Client: The target is a thioredoxin domain-containing protein from Pentapetalae: VVVKFSATWCKNCKEIASTYRDLADKHPSLVFLSVDVDEMTEFCTSFDIKATPTFYFLRSGQPMDKLVGANKVDLRRMLATIAELSARM
The starting nanobody, numbered sequentially, is: QVQLQESGGGLVQAGGSLRLSCAASGYTSSIVFMGWYRQAPGKEREFVAAISRGGSALYADSVKGRFTISRDNAKNTVYLQMNSLKPEDTAVYYCAADKDFFFISAYWGQGTQVTVSS

Co-folded model of the target and the binder:
């Protein structure tokens, strides 16, 4: 599961949006979720979100990694790792 | 301890609707999120929807616009209204409850079968 924490006013979130959508299309076996930090505050409080975008990467309910910011290269790398682990089972 | 009891599953034709219910009992004061996962044969359990105590809902893209999650806090019950059902929605649906929406240390129900025929 990949969770993106974002806001509609966030410029960096807008810059990475197409990359996130493309990655979701390339990894149909993964579940992609989007949380709006202004509309879904209870979801954000659980994870102490301090900046947008922030990505959480989870497998079997366990946090595997966290990415803060709109780094496309890091996002692609981490998703490739998660996809490989999901394919093993 | 929290116990979850699901109901409302069954067989339905494609395009049809079902409403799932899940009632929580026991020590429910620690529950902030309730939600639904599903597992189709030969696949991993996947996230469907979650709802916070305050009523904010999160959906997987595959069900957004077709499924609606709702909650009755007085009854500690969560509902999943499933409309425009497709054969690919066929799965065992599991209710979950936890302090967070990833359901890392969640309480789980026994599951209810939903079968959508073409």
């Amino acid at each position: 599961v990949v969770v993106k924490f974002s806001a509609t006013w966030c410029k960096n979130c807008k810059e990475i949006a197409s990359t996130y959508r493309d990655l979701a299309d390339k990894h149909p076996s993964l579940v992609f979720l989007s949380v709006d930090v202004d509309e879904m505050t209870e979801f954000c409080t659980s994870f102490d979100i301090k900046a947008t975008p922030t990505f959480y990467f989870l497998r079997s309910g366990q946090p595997m990694d966290k990415l803060v910011g709109a780094n496309k290269v890091d996002l692609r790398r981490m998703l490739a790792t998660i996809a490989e682990l999901s394919a093993r089972m | 301890q929290v116990q979850l009891q699901e109901s409302g599953g069954g067989l339905v034709q494609a395009g049809g609707s079902l409403r799932l219910s899940c009632a929580a009992s026991g020590y429910t004061s620690s529950i902030v999120f309730m939600g639904w996962y599903r597992q189709a044969p030969g696949k991993e359990r996947e996230f469907v929807a979650a709802i916070s105590r305050g009523g904010s809902a999160l959906y997987a893209d595959s069900v957004k616009g077709r499924f609606t999650i709702s909650r009755d806090n007085a009854k500690n019950t969560v509902y999943l209204q499933m409309n425009s059902l497709k054969p690919e929605d066929t799965a065992v649906y599991y209710c979950a409850a936890d302090k967070d929406f990833f359901f890392i240390s969640a309480y789980w129900g026994q599951g209810t079968q939903v079968t959508v025929s073409s």

Consultant: The structures and effects discussed here are a structural model's predictions, plausible but unverified by measurement.

Client: Would G54S make the binder better?

Consultant: Probably, yes. The starting design has no convincing modelled placement on the target. With Ser54 in CDR2, the binder settles into a pose and hydrogen-bonds to the target's Glu42, on a helix. Glycine has no side chain to offer that carboxylate, which may explain the gain. G54S carries forward.

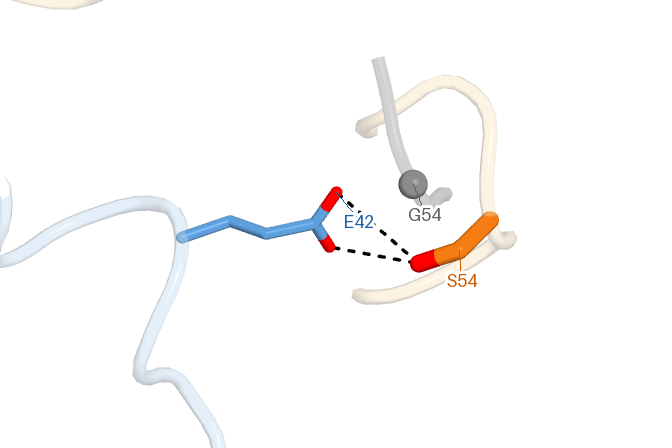
G54S beside target Glu42, with the old side chain gray, the new one orange and target residues blue. Here and below, any dashes link polar atoms that lie close in one sampled model; some don't hold up in repeat predictions, and the text doesn't count them.

Client: L58Y: keep or toss, binding-wise?

Consultant: Toss; predicted binding worsens sharply. The binder's Leu58, in CDR2, rests against the target's Val35 and Phe43, whereas the tyrosine variant has no reliable pose. This hydrophobic spot probably cannot accommodate a larger ring with a polar tip.

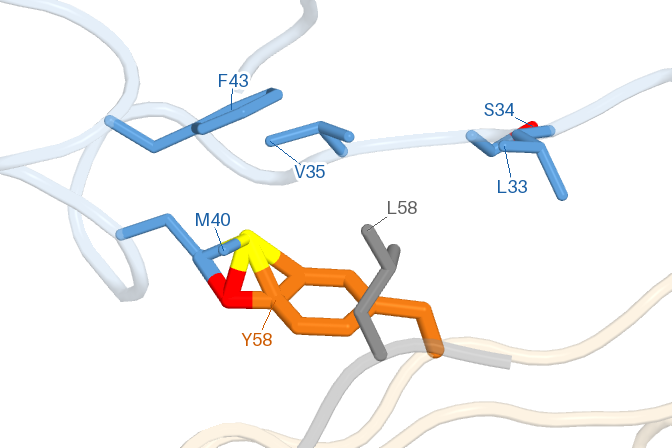
L58Y with target Leu33, Ser34, Val35, Met40 and Phe43.

Client: Is F101W favourable or unfavourable for binding?

Consultant: Favourable, by prediction, so it stays. In CDR3, Phe101 touches target Phe43 and makes a backbone hydrogen bond to Ser46. Trp101 instead lies against target Leu33, Phe43 and Phe47 and hydrogen-bonds to Phe43's backbone. The indole, broader and able to donate a hydrogen bond, seems well suited here. The binder's Leu58 also picks up target Leu33 and Met40, while its Ala50 leaves Phe43.

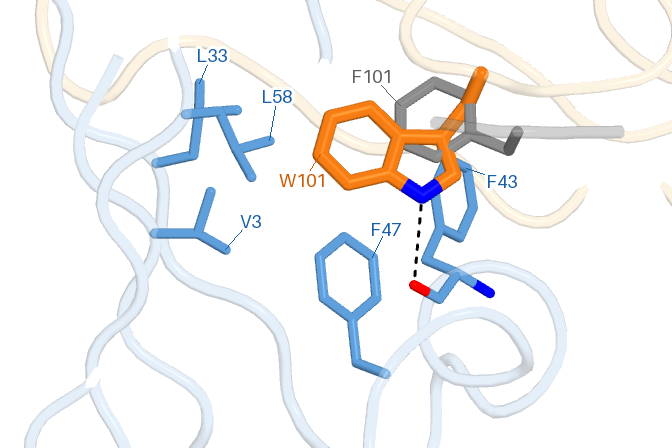
F101W with target Val3, Leu33, Phe43, Phe47 and Leu58.

Client: Would S52K improve the binder?

Consultant: Probably not; it looks far worse. Ser52 in CDR2 nestles against target Glu42 and hydrogen-bonds to it. Lysine could in principle pair with that acid, yet the model no longer finds a credible pose, suggesting too little room for a long side chain.

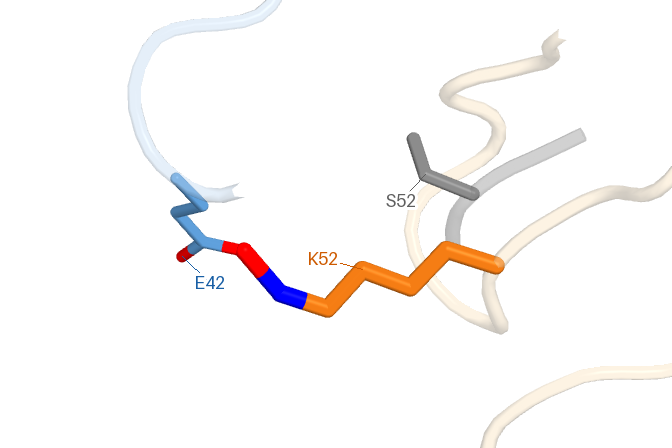
S52K beside target Glu42.

Client: Keep or toss F102L?

Consultant: Keep; binding is expected to improve. Phe102 in CDR3 touches target Ser46 and Phe47, while leucine retains only Phe47. The binder's Ser52 also loses its packing against Glu42. These losses don't explain the gain, though leucine may simply fit more comfortably.

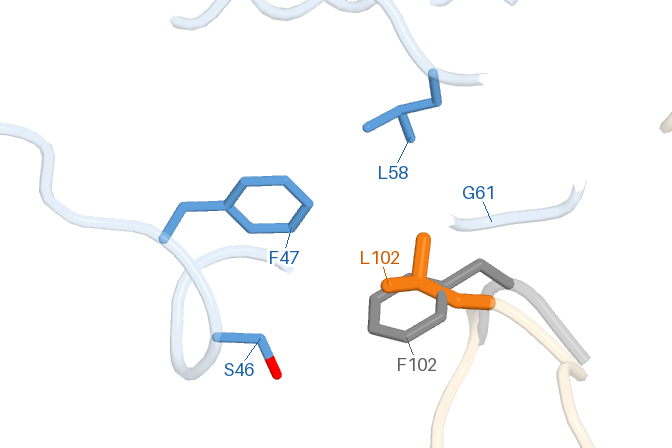
F102L with target Ser46, Phe47, Leu58 and Gly61.

Client: State whether S56F is favourable or unfavourable.

Consultant: Strongly unfavourable, in the model. Ser56 in CDR2 only grazes target Glu39, Met40, Glu42 and Phe43, and phenylalanine does no more, missing Met40. Elsewhere, the binder's Asp100 gains a hydrogen bond to target Ser46 and Trp101 reaches Val3, but framework Asp61 loses its contact with target Leu33 and its hydrogen bond to Ser34. The ring may shift the binder away from that strand.

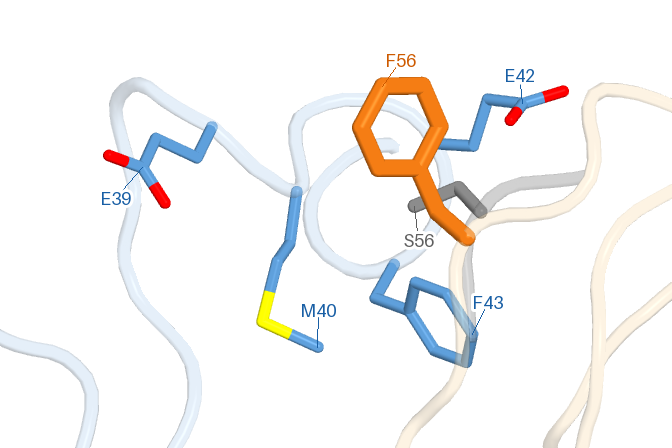
S56F with target Glu39, Met40, Glu42 and Phe43.

Client: Would S54K make the binder better?

Consultant: Probably not; it looks about the same as the best design so far. Lysine trades serine's hydrogen bond to target Glu42 for packing against it, perhaps helped by their opposite charges. That bond appears replaceable, but Ser54 stays.

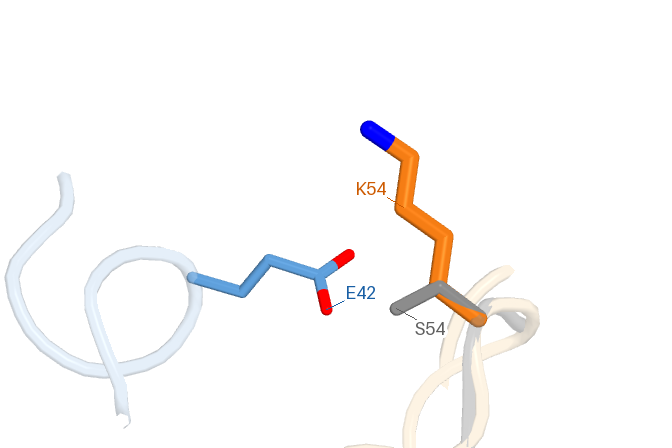
S54K beside target Glu42.

Client: L102V: keep or toss?

Consultant: Toss; modelled binding worsens. Both side chains touch target Phe47, so the contacts alone don't show why. Valine is shorter and branches nearer the backbone, and may cover the ring less well.

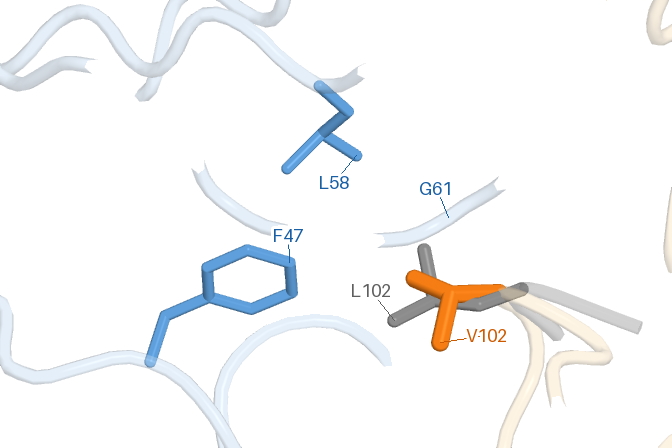
L102V with target Phe47, Leu58 and Gly61.

Client: Is L102Q favourable or unfavourable?

Consultant: Very unfavourable, by prediction. Leu102 sits against target Phe47, but with glutamine the binder has no dependable pose. The two are similar in size, so the polar amide is the likely problem at this hydrophobic contact.

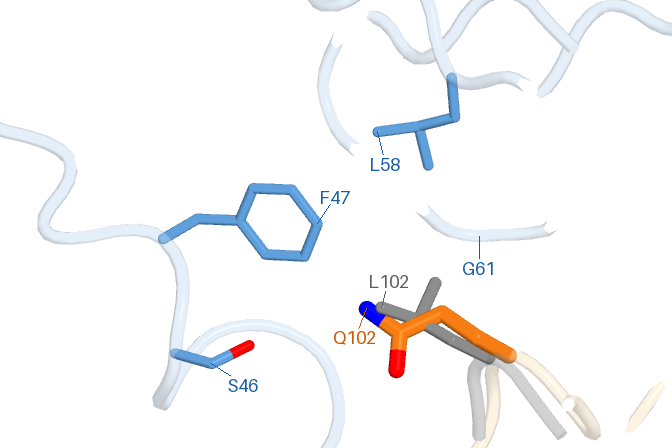
L102Q with target Ser46, Phe47, Leu58 and Gly61.

Client: Would F33R help binding?

Consultant: Probably not; it looks much worse. The binder's Phe33, in CDR1, lies across target Glu42 and Phe43. Arginine offers a charge complementary to Glu42, yet leaves the placement uncertain. The ring's packing apparently matters more than a possible salt bridge.

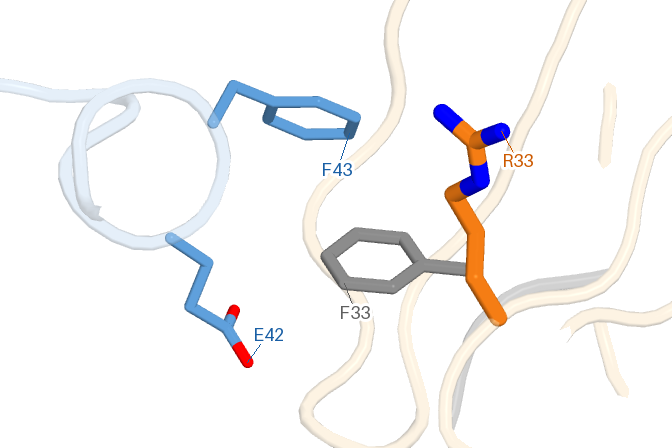
F33R, laid onto the earlier design's pose, with target Glu42 and Phe43.

Client: I104R: keep or toss?

Consultant: Keep; predicted binding improves. Isoleucine and arginine at this CDR3 position both touch Gly61 in a target loop, so the contacts leave the gain unexplained. A polar side chain may suit this spot better if it is partly exposed to water.

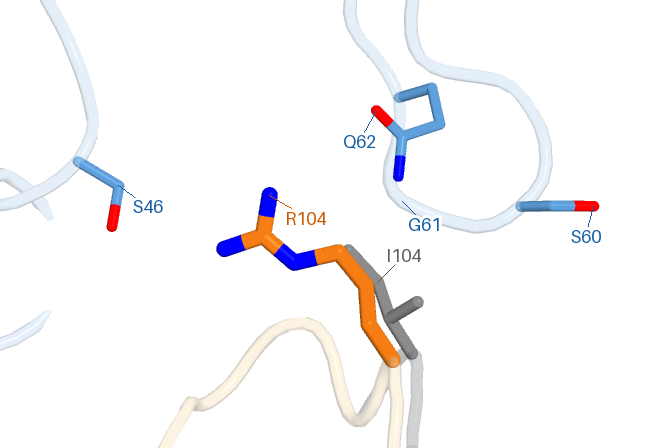
I104R with target Ser46, Ser60, Gly61 and Gln62.

Client: State whether S52M is favourable or unfavourable.

Consultant: Unfavourable, by a wide predicted margin. Methionine removes the hydroxyl that bonds to target Glu42, and no trustworthy pose remains. Together with lysine, it suggests that this position needs something small and polar.

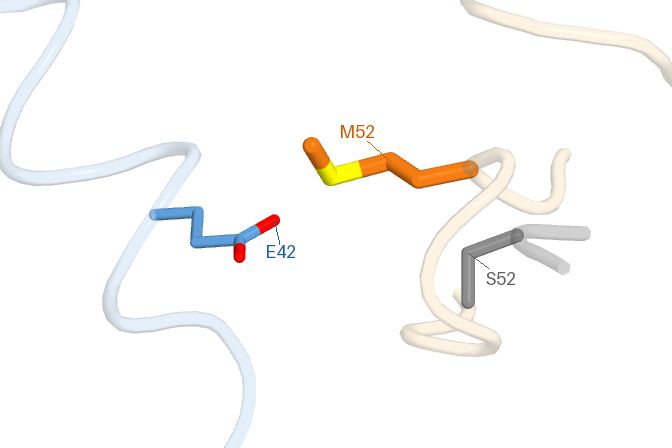
S52M beside target Glu42.

Client: Would F33L make the binder better?

Consultant: Probably not; it looks far worse. Phenylalanine's contacts with target Glu42 and Phe43 give way to an unresolved pose. Leucine is hydrophobic too, so that property alone seems insufficient without a broad, flat ring.

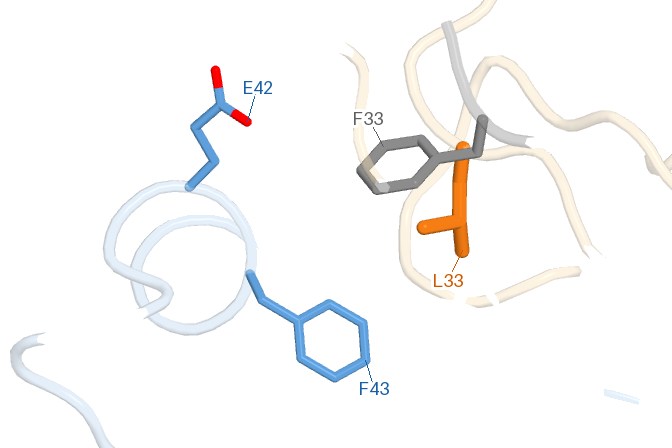
F33L with target Glu42 and Phe43.

Client: Keep or toss F33H?

Consultant: Toss; expected binding falls steeply. Histidine keeps a ring, but a smaller, more polar one, and the model cannot place the binder with confidence. Target Glu42 and Phe43 seem to need phenylalanine's size, shape and nonpolar face together.

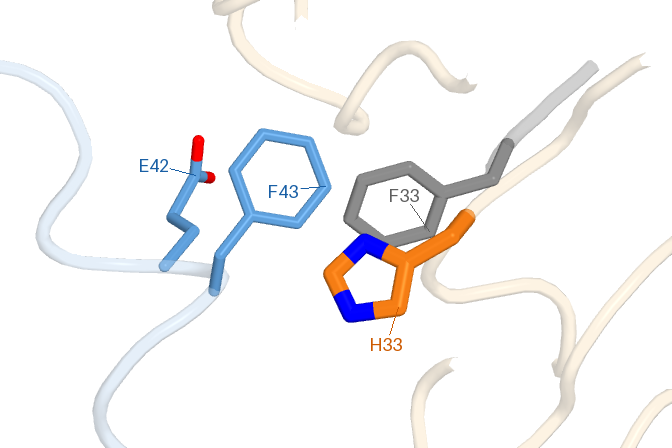
F33H with target Glu42 and Phe43.

Client: Is D100E favourable or unfavourable?

Consultant: Neither; it looks neutral in the model. Asp100 in CDR3 only brushes target Ser46, and glutamate makes no consistent contact. The binder's Arg104 gains a hydrogen bond to the backbone of target Gly61, without evident benefit. Asp100 stays.

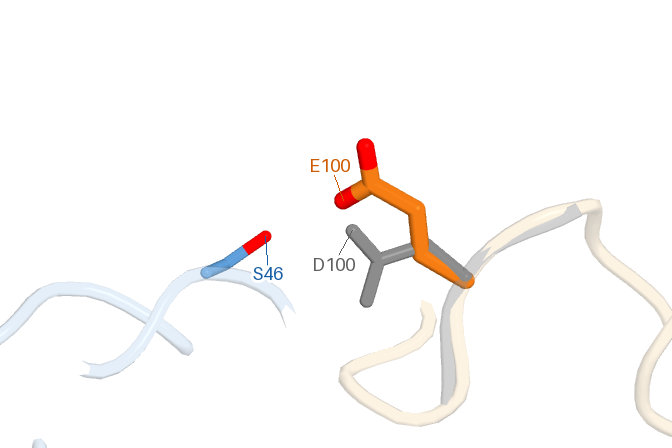
D100E beside target Ser46.

Client: Would S54Y improve the binder?

Consultant: Probably not; it looks much worse. Serine's hydrogen bond to target Glu42 disappears, and tyrosine scarcely reaches that residue. Since lysine is tolerated, the likely trouble is a rigid, bulky ring that offers nothing in the bond's place.

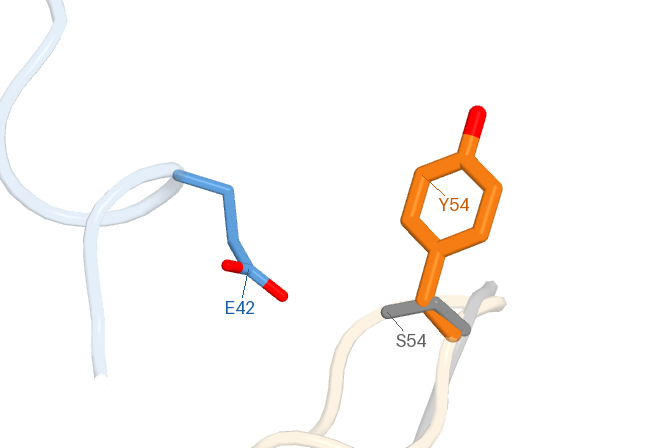
S54Y beside target Glu42.

Client: Which design comes out best overall?

Consultant: The one combining G54S, F101W, F102L and I104R. It is predicted to bind far better than the start, though its modelled interface is only moderately certain.
Its sequence is: QVQLQESGGGLVQAGGSLRLSCAASGYTSSIVFMGWYRQAPGKEREFVAAISRSGSALYADSVKGRFTISRDNAKNTVYLQMNSLKPEDTAVYYCAADKDWLFRSAYWGQGTQVTVSS

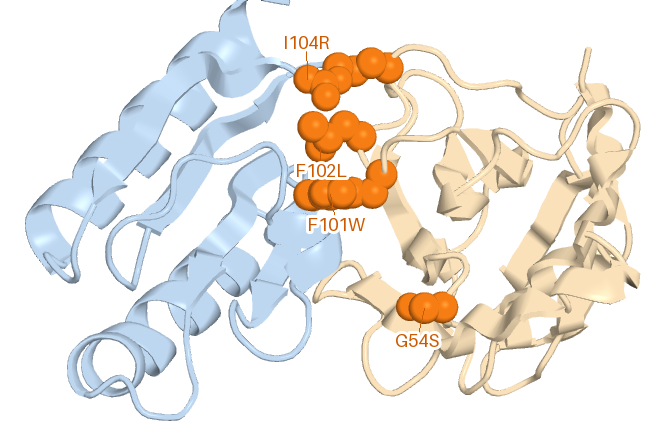
The final complex, with the target pale blue, the binder pale orange and side chains that differ from the start as orange spheres.

Client: What does this target want from a binder?

Consultant: The predictions favour hydrophobic cover for the target's Leu33, Val35, Met40, Phe43 and Phe47. On the binder, that means phenylalanine at 33, leucine at 58, tryptophan at 101 and leucine at 102. They also favour polar partners for target Glu42: serine at 52, and serine or lysine at 54. Arginine is preferred to isoleucine at 104, beside target Gly61.

The binder's framework contributes as well. Its Glu46 touches target Val31, its Phe47 touches Leu33, and its Asp61 rests on Phe32 and Leu33 while hydrogen-bonding to Phe32's backbone and to Ser34.

The predictions argue against long side chains at binder position 52, bulky rings at 54, 56 or 58, replacing Phe33, and a shorter or polar residue at 102. Adding positive charge near Glu42 brings no predicted gain at any position tried; fit appears to matter more.